# Editing an antibody Fv against a Schistosoma nuclear receptor domain-containing protein

The target is a nuclear receptor domain-containing protein from Schistosoma.

Target sequence, possibly a single domain: PETQSEIDISNIPCRVCGGRSSGFHFGALTCEGCKGFFRRTEGSSNSLVCVGGQNACTITPRSRNACKSCRFRRCLAAGMSKKGRRSCC

Starting Fv, numbered sequentially along each chain: VH: DVQLQESGPGLVKPSQSLSLTCTVTGYSIASAYYWNWIRQFPGNELEWMGYIVYNGFIVYNPSLKSRISITRDTSKNQFFLQLNPVTTEDTATYYCARGYRIINLLSYWGQGTLVTVSA VL: DIKMTQSPSLMSASPGEKVTMTCSASSSVRYLYWYQQKPRSSPKPWIYLASNLVSGVPARFSGSGSGTSYSLTISSMEAEDAATYYCQQDDVEPHTFGAGTKLEIK

Backbone model:
């Protein structure tokens, strides 16, 4: 899309965890870890429960495995989907 | 060119439901991006209310979660806001806006529609 | 919620003056944007990711900061820069705005 070509993406952090991004994966700019996480989790996500109970856990590179439910929520909120292979630019 | 336009009643009574439509032209709301509702109160304070992502996922401001609903109709290329019940504190100008796909920078805004909540 | 505090709430500057306004976050954020709003208009995106100018924004504008402390600077005030400027974080839900800094021309 036209407006995405106006943003320099070279230094944008992973949209899920804030770590170093490796590229556009499943429709969002993410790190390899969040790419793999989404792929593994997408089919079994309805069993995930937020460890903090508020669906508001902080997801950082070091804490991202602490709450799989909130990490997956951030994947969806960032626009990740199995059909999300469209070019970001 | 992408355009967003808000529509709906400008006057709503307290305890009733506020319903607004954002009509999008020039781009399909199911193709990409974040589709947001934002409001601006009479004192100029901005509040993000929520968005629906092109993938259908919906995110709400927790302060509104008991009262807010965001939905869409992709065949009409529209997305909707419902806030129920309303009080006079919900008087504001309501905007719909498109966020960039990679980040939710609000790049295209509608003109805004004033909704007054008064008895 | 992450509270975004903008300072000052109101300021004036003469043409040619350097203008700096600040935005602080109650905890660290990774995505910080600035918007410009003129009367009777919707906000316009102005600066993204703290320091990157949106296309069409004059070069006299700059942004800086990281973590909890951010600023917007105009190197030389012009009359068209009179507006209200809002910061917004896009990291933690809800995605909150500051209360704005209204900038007037003297």
């Amino acid at each position: 899309p036209e407006t995405q070509s106006e943003i320099d993406i070279s230094n944008i952090p992973c949209r899920v965890c804030g770590g170093r991004s490796s590229g556009f994966h499943f429709g969002a700019l993410t790190c390899e870890g969040c790419k793999g996480f989404f792929r593994r989790t997408e089919g079994s996500s309805n069993s995930l429960v937020c460890v903090g109970g508020q669906n508001a856990c902080t997801i950082t590179p070091r804490s991202r495995n602490a709450c799989k439910s909130c990490r997956f929520r951030r994947c969806l909120a960032a626009g990740m989907s199995k059909k999300g292979r469209r070019s970001c630019c | 060119d992408v355009q967003l336009q808000e529509s709906g009643p400008g006057l709503v009574k307290p305890s009733q439901s506020l319903s607004l439509t954002c009509t999008v032209t020039g781009y399909s709301i199911a193709s990409a991006y974040y589709w947001n509702w934002i409001r601006q109160f009479p004192g100029n304070e901005l509040e993000w209310m929520g968005y629906i992502v092109y993938n259908g996922f919906i995110v709400y401001n927790p302060s509104l979660k008991s009262r807010i609903s965001i939905t869409r109709d992709t065949s009409k290329n529209q997305f909707f806001l419902q806030l129920n019940p309303v009080t006079t504190e919900d008087t504001a100008t309501y905007y719909c806006a498109r966020g960039y796909r990679i980040i939710n920078l609000l790049s295209y805004w509608g003109q805004g529609t004033l909704v007054t909540v008064s008895a | 919620d992450i509270k975004m505090t903008q300072s000052p709430s109101l300021m004036s500057a003469s043409p040619g003056e350097k203008v700096t306004m600040t935005c602080s976050a109650s905890s660290s954020v990774r995505y910080l944007y600035w918007y410009q709003q003129k009367p009777r208009s919707s906000p316009k995106p102005w600066i993204y990711l703290a320091s990157n100018l949106v296309s069409g924004v004059p070069a006299r504008f700059s942004g800086s900061g990281s973590g909890t402390s951010y600023s917007l600077t105009i190197s030389s005030m012009e009359a068209e820069d009179a507006a209200t400027y809002y910061c917004q974080q896009d990291d933690v839900e809800p995605h909150t705005f500051g209360a704005g800094t209204k900038l007037e021309i003297k």

All structures and binding effects are computed rather than measured, and they may be mistaken.

## Heavy Y100H and light E93S

Heavy Y100 in CDR-H3 packs against target T3 and I7, and light E93 in CDR-L3 forms a salt bridge with target R73. Predicted binding is essentially unchanged, so the starting design remains the running best. H100 keeps only I7 and S93 makes no stable contact, suggesting that this salt bridge is dispensable here.

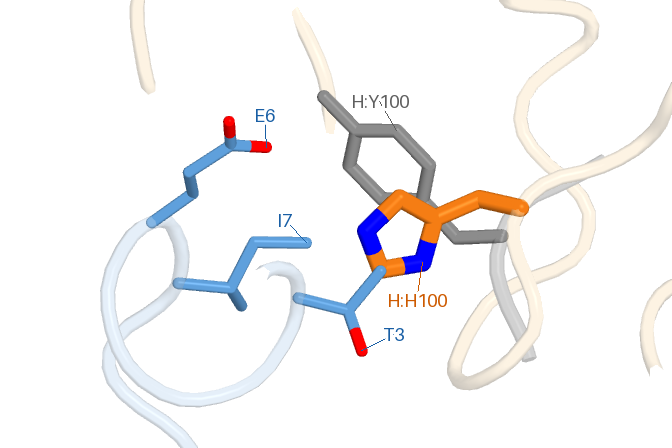
Heavy Y100H near target T3, E6 and I7, with the old side chain gray, the new one orange and target residues blue. In every panel, a dashed line is a polar contact in that particular model; some don't hold up in repeat predictions, and the text doesn't count them.

## Heavy V53I and light R30N

Heavy V53 in CDR-H2 packs on target A77. Light R30 in CDR-L1 hydrogen-bonds to the backbone of target C17 and I59 and lies against G18, close to the like-charged R74. The variant has reduced predicted binding. Both new residues only graze the target, and heavy N55 loses its bond to target L76. Asparagine is probably too short to replace arginine, and isoleucine may crowd its neighbors.

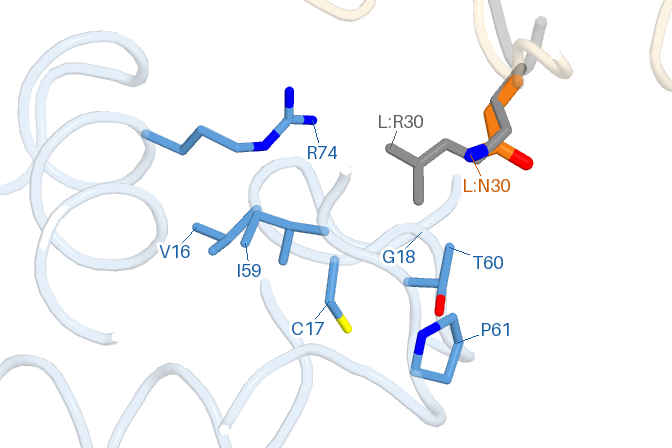
Light R30N near target C17, G18, I59 and R74.

## Heavy I102R and heavy Y108H

In CDR-H3, heavy I102 packs against target Q4, I9, I12 and L29, while heavy Y108 has no stable contact. Predicted binding is reduced. R102 packs only on target F24, H108 makes no lasting contact, and heavy I103 leaves target I7. A charged side chain may suit this largely hydrophobic patch poorly.

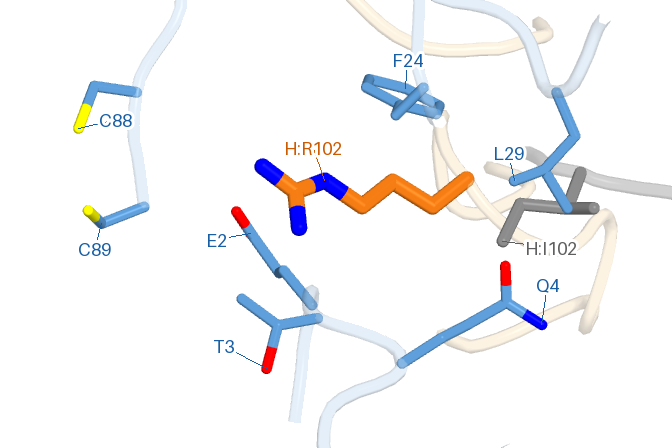
Heavy I102R near target Q4, F24 and L29.

## Heavy R101N and light V92P

Heavy R101 in CDR-H3 packs on target Q4 and F24 and hydrogen-bonds to the G27 backbone. Light V92 in CDR-L3 makes no stable contact. Together the edits improve predicted binding, and both enter the running best. N101 retains F24 and G27 and adds a bond to target S87, while heavy Y54 gains one to target S81. Other contacts, with target I7, I12 and R15, are lost. P92 has no steady partner but may stiffen its loop, so either edit could be responsible.

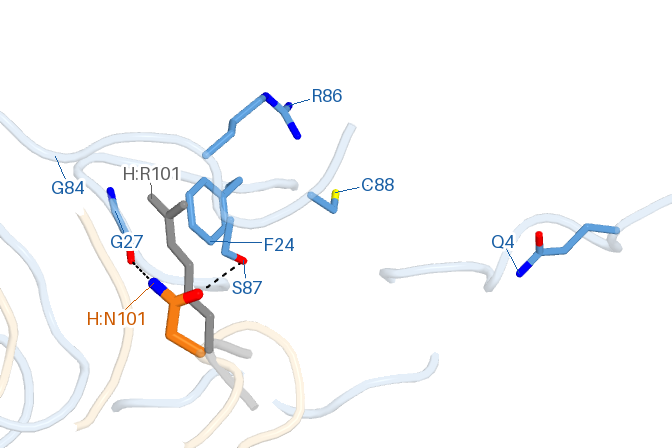
Heavy R101N near target Q4, F24, G27 and S87.

## Light D91H and light E93P

Light D91 and E93 in CDR-L3 form salt bridges with the helical target residues R74 and R73, respectively. Against the new running best, predicted binding is reduced. H91 hydrogen-bonds to target R15 and R74 and P93 packs on R74, but light R30 loses its backbone bonds. Since E93 was replaceable earlier, losing the charge of D91 is a plausible cause, although proline could also distort the loop.

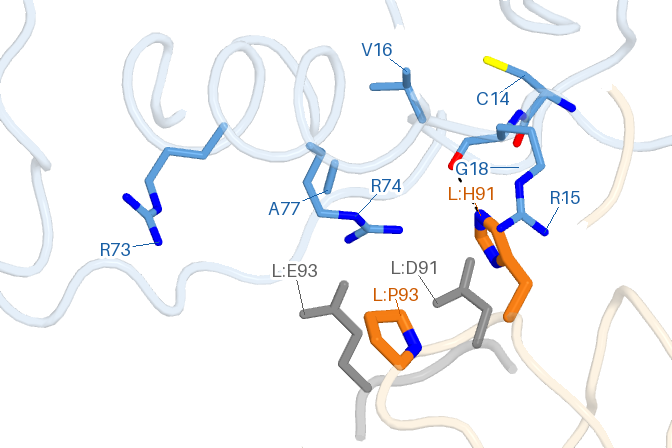
Light D91H and E93P near target R15, R73 and R74.

## Heavy Y54S and light D90S

Heavy Y54 in CDR-H2 packs on target G79 and hydrogen-bonds to its backbone and to S81. Light D90 in CDR-L3 forms a salt bridge with target R15. This pair reduces predicted binding. Neither serine holds a contact, and heavy Y51, V53 and V59 lose their contacts with target A77. The missing salt bridge may account for the decline, though the edits are not separated.

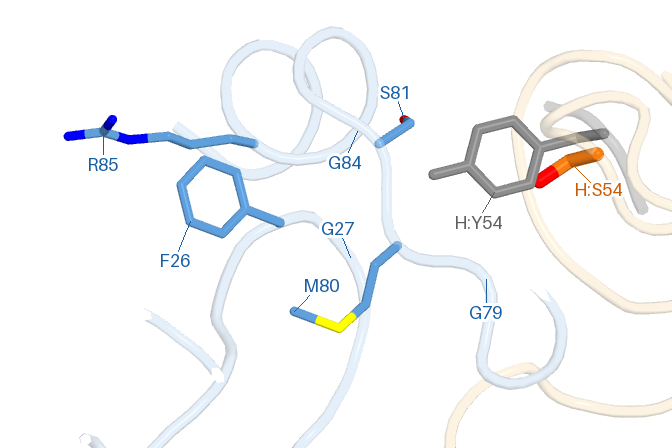
Heavy Y54S near target G79, M80 and S81.

## Heavy F57L and light Y33G

Heavy F57 in CDR-H2 rests against target R73, L76 and A77, whereas light Y33 in CDR-L1 only brushes target R15. Predicted binding is greatly reduced. The complex cannot be modelled reliably, so the new contacts are unknown. Leucine may cover the helix less well, and glycine may remove support from the light-chain loops.

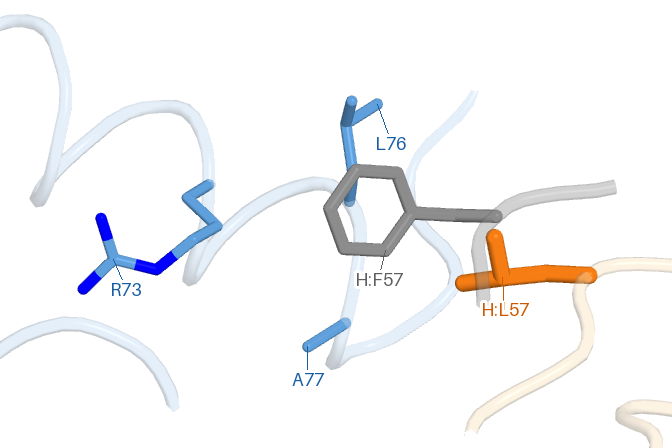
Heavy F57L with target R73, L76 and A77.

## Heavy S31R and heavy N101P

Heavy S31 in CDR-H1 grazes target R85. Heavy N101 packs on target F24 and bonds to G27 and S87. The result is reduced predicted binding. R31 merely skims target S87, and P101 keeps F24 without the hydrogen bonds. Proline may constrain CDR-H3 unfavorably, or the added positive charge may be unwelcome beside a basic stretch of the target.

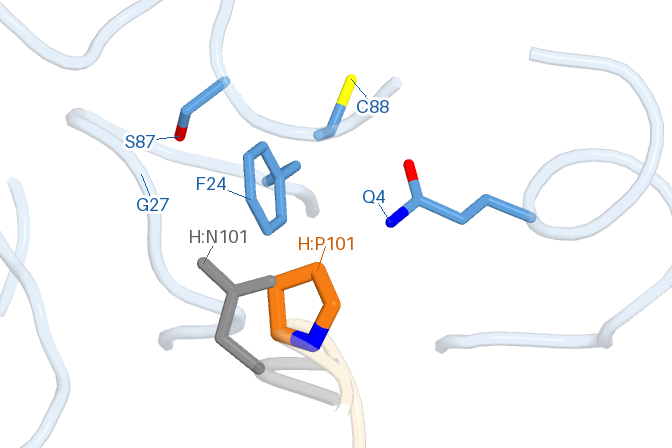
Heavy N101P near target F24, G27 and S87.

## Heavy Y33L and light R30V

Heavy Y33 in CDR-H1 makes marginal contact with target S87, while light R30 bonds to the backbone of target C17 and I59. Predicted binding is reduced with these edits. L33 brushes target Q4, V30 packs on target P13, and the heavy-chain bonds to target S81 and S87 disappear. Valine has no side-chain donor, which again suggests that arginine's hydrogen bonds matter.

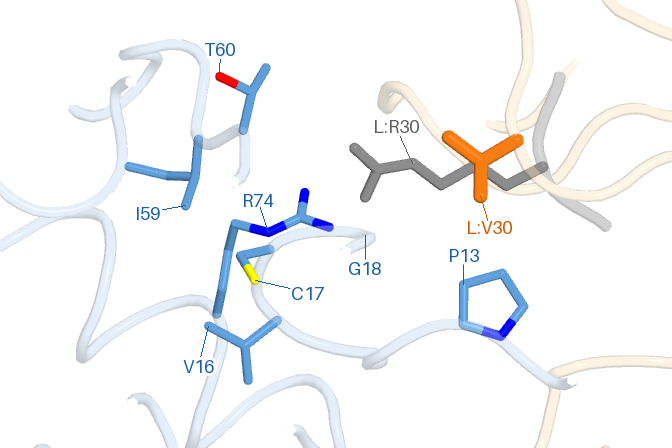
Light R30V near target P13, C17 and I59.

## Heavy V53I and light R30N

This pair is now applied to the running best carrying heavy N101 and light P92, where heavy V53 still packs on target A77 and light R30 still reaches target C17 and I59. Here predicted binding is greatly reduced. Both replacements make only glancing contact, and heavy N55 loses its backbone bonds to target L76 and M80. Backbone recognition apparently suffers on both chains.

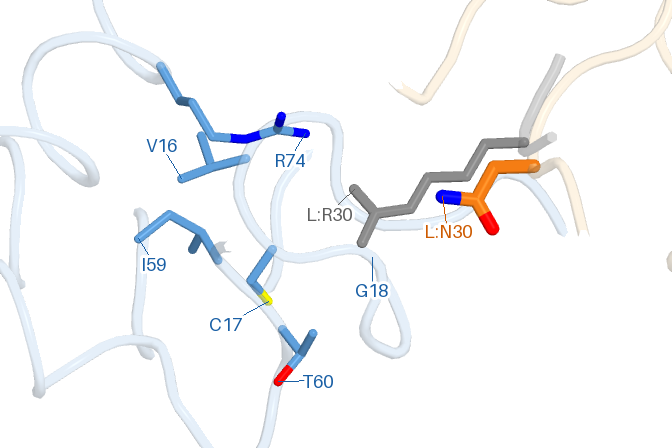
Light R30N near target C17, G18 and I59.

## Heavy N101L and light Y33K

Heavy N101 contacts target F24, G27 and S87, and light Y33 lies at the edge of target R15. The edits reduce predicted binding. L101 gives up F24 and the hydrogen bonds for faint contacts, and K33 has no stable partner. Position 101 may prefer a polar side chain, although lysine near target R15 could also be unfavorable.

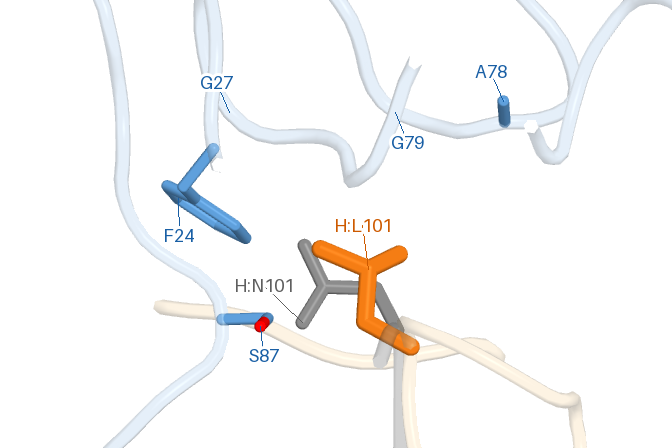
Heavy N101L near target F24, G27, G79 and S87.

## Heavy N55S and heavy F57G

In CDR-H2, heavy N55 hydrogen-bonds to the backbone of target L76 and M80 and packs on G79, while heavy F57 covers target R73, L76 and A77. Predicted binding is reduced in this variant. S55 bonds to the G79 backbone instead, and G57 scarcely reaches L76. The smaller residues probably grip the end of the helix less fully.

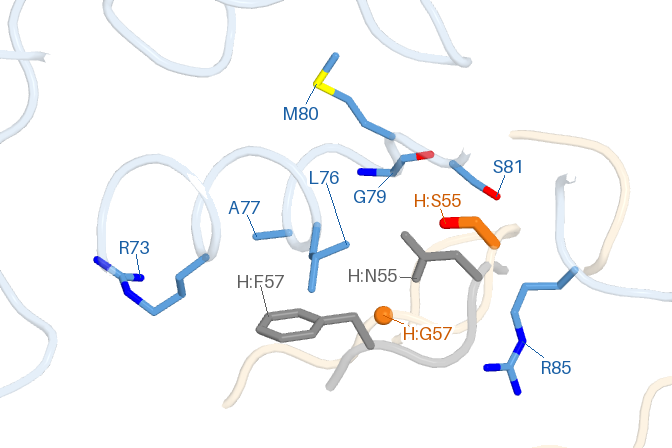
Heavy N55S and F57G near target R73, L76, A77, G79 and M80.

## Heavy Y54I and heavy Y100D

Heavy Y54 contacts target G79 and S81, and heavy Y100 has no stable contact in the running best. Predicted binding is improved, and both edits are carried forward. I54 only grazes G79, and D100 sits near the like-charged target E2. Heavy Y51 gains packing on target A77, heavy V53 moves from A77 to G79, and heavy I103 picks up target T3. Heavy N101 loses its hydrogen bonds. These contacts do not clearly explain the gain, but they suggest that the bonds of Y54 and N101 are not essential.

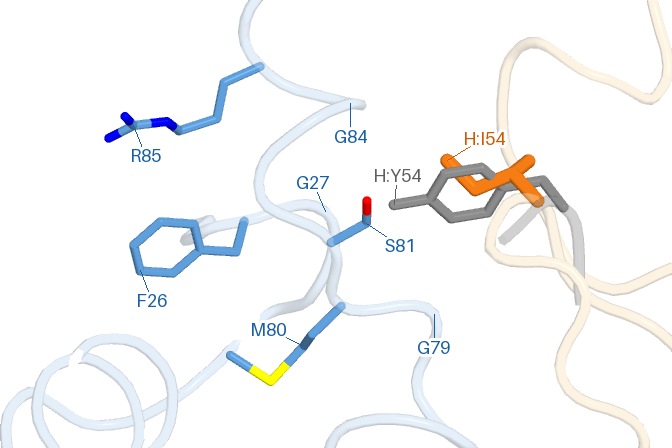
Heavy Y54I near target G79, M80 and S81.

## Heavy V53T and light D91N

Heavy V53 now packs on target G79, and light D91 pairs with target R74. Relative to the updated running best, predicted binding is greatly reduced. T53 keeps G79, but N91 hardly meets R74. Light E93 also loses its salt bridge, and heavy N55 loses target L76 and G79. Both edits roughly preserve shape, so the lost charge or the added polarity at heavy 53 is the likely cause.

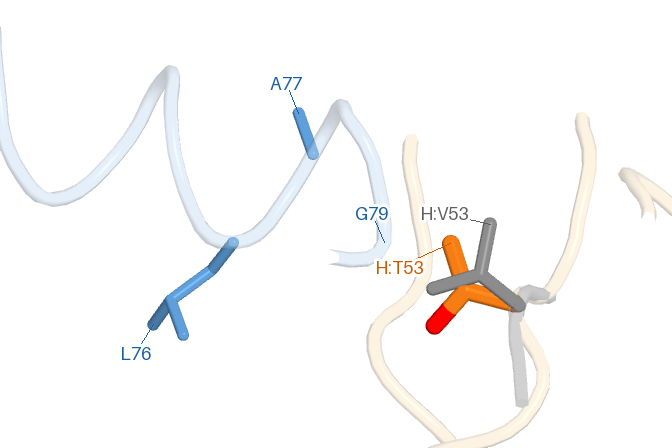
Heavy V53T near target L76, A77 and G79.

## Heavy Y51E and heavy N55W

Heavy Y51 in CDR-H2 packs on target A77 and bonds to its backbone, while heavy N55 bonds to target L76 and M80. These edits greatly reduce predicted binding. E51 makes little contact with A77, W55 contacts target S81 and K83 instead, and heavy F57 loses target R73. Glutamate likely suits the exposed backbone carbonyls poorly, and tryptophan may be too large for asparagine's place.

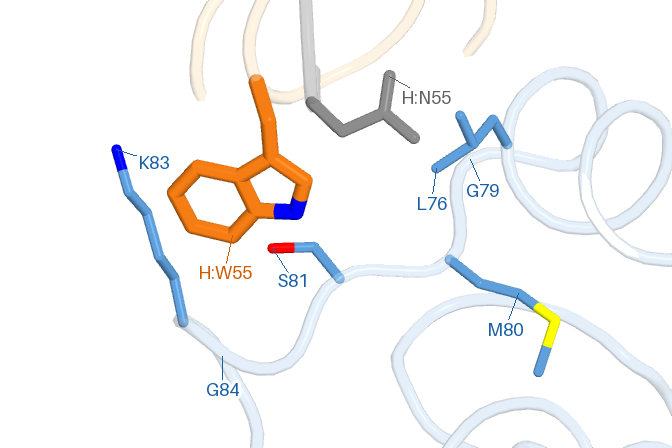
Heavy N55W near target L76, M80, S81 and K83.

## Heavy V53N and light N52Y

Heavy V53 lies against target G79, and light N52 in CDR-L2 has no stable contact. Reduced predicted binding follows. N53 bonds to the backbone of target L76 and A77, and Y52 packs on target I7, but heavy N55 loses L76 and G79 and heavy Y51 loses its A77 packing. N53 may compete with N55, displacing useful contacts as it makes its own.

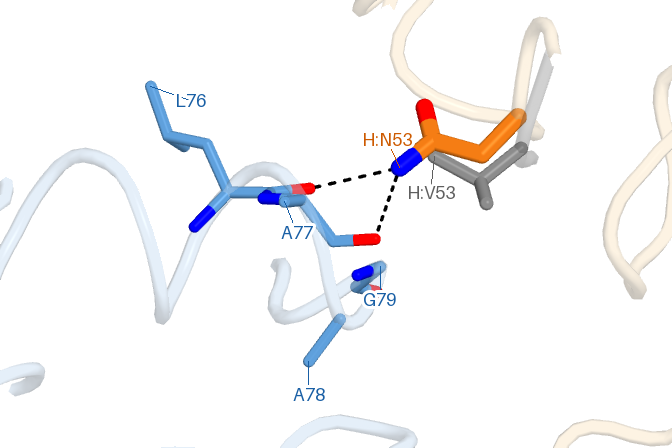
Heavy V53N near target L76, A77 and G79.

## Heavy D100E and heavy N101R

Heavy D100 is close to target E2, and heavy N101 packs on target F24. Predicted binding is about the same, and the running best is retained. E100 packs on target Q4, and R101 on target F24 and C89. Arginine is evidently tolerated in this setting, which cautions against crediting the earlier gain to R101N alone.

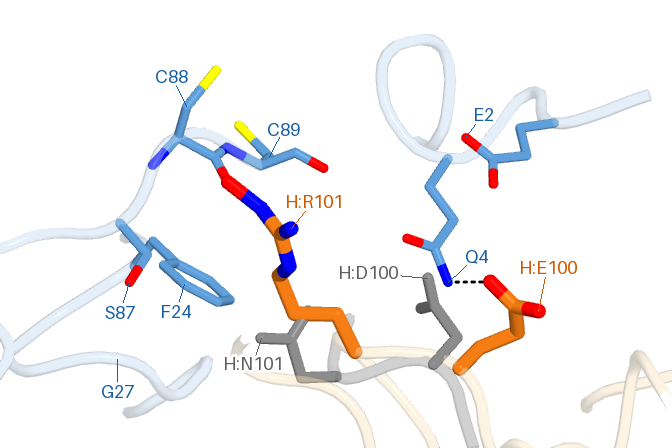
Heavy D100E and N101R near target E2, Q4, F24 and C89.

## Heavy V53L and heavy N55L

Heavy V53 and N55 both pack on target G79, and N55 also bonds to the backbone of target L76 and M80. Predicted binding is greatly reduced. No reliable binding arrangement emerges. Leucine's side chain cannot make those bonds, and extra bulk at position 53 may add crowding.

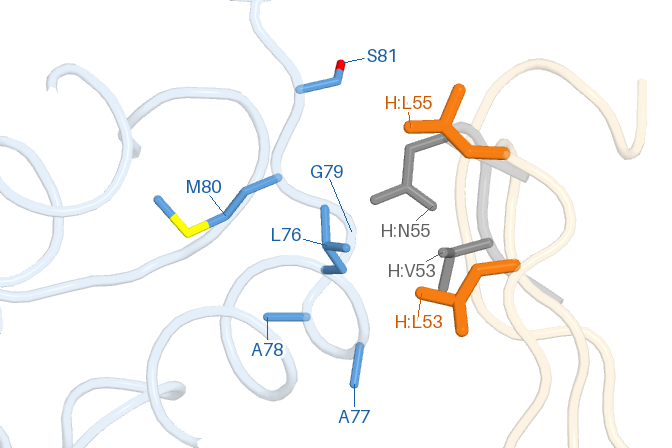
Heavy V53L and N55L with target L76, G79 and M80.

## The final design and what the target favors

The best design carries heavy Y54I, Y100D and R101N and light V92P. Its predicted binding is greatly improved over the start, and its modelled interface is moderately confident.

Final sequence: VH: DVQLQESGPGLVKPSQSLSLTCTVTGYSIASAYYWNWIRQFPGNELEWMGYIVINGFIVYNPSLKSRISITRDTSKNQFFLQLNPVTTEDTATYYCARGDNIINLLSYWGQGTLVTVSA VL: DIKMTQSPSLMSASPGEKVTMTCSASSSVRYLYWYQQKPRSSPKPWIYLASNLVSGVPARFSGSGSGTSYSLTISSMEAEDAATYYCQQDDPEPHTFGAGTKLEIK

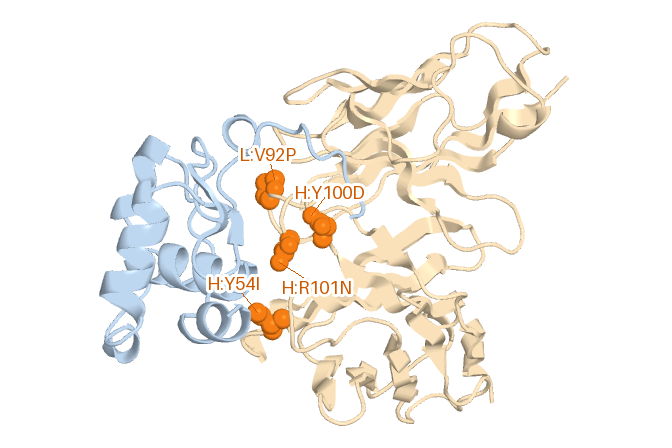
The final complex, with the target pale blue, the binder pale orange and side chains that differ from the start as orange spheres.

Because every variant pairs two edits, preferences at single positions are inferences. The predictions favor a close fit around the target helix and following loop, from R73 to M80. Heavy Y34, Y51 and N55 donate hydrogen bonds to its backbone, aromatic heavy F57 covers the helix, and small, nonpolar heavy V53 sits against target G79.

On the light chain, they favor acids at 90 and 91 facing target R15 and R74, with the acid at 93 more dispensable. They also favor the long arginine at 30, which reaches the backbone of target C17 and I59, and keeping the tyrosine at 33. Near target F24, they favor a polar asparagine or arginine at heavy 101 and hydrophobic isoleucine at heavy 102. Heavy 54 and 100 need not be aromatic.

The predictions argue against enlarging heavy V53 or making it polar, replacing heavy N55, shrinking heavy F57, shortening light R30 and neutralizing light D90 or D91. New contacts bring no predicted benefit in variants that give up these existing ones.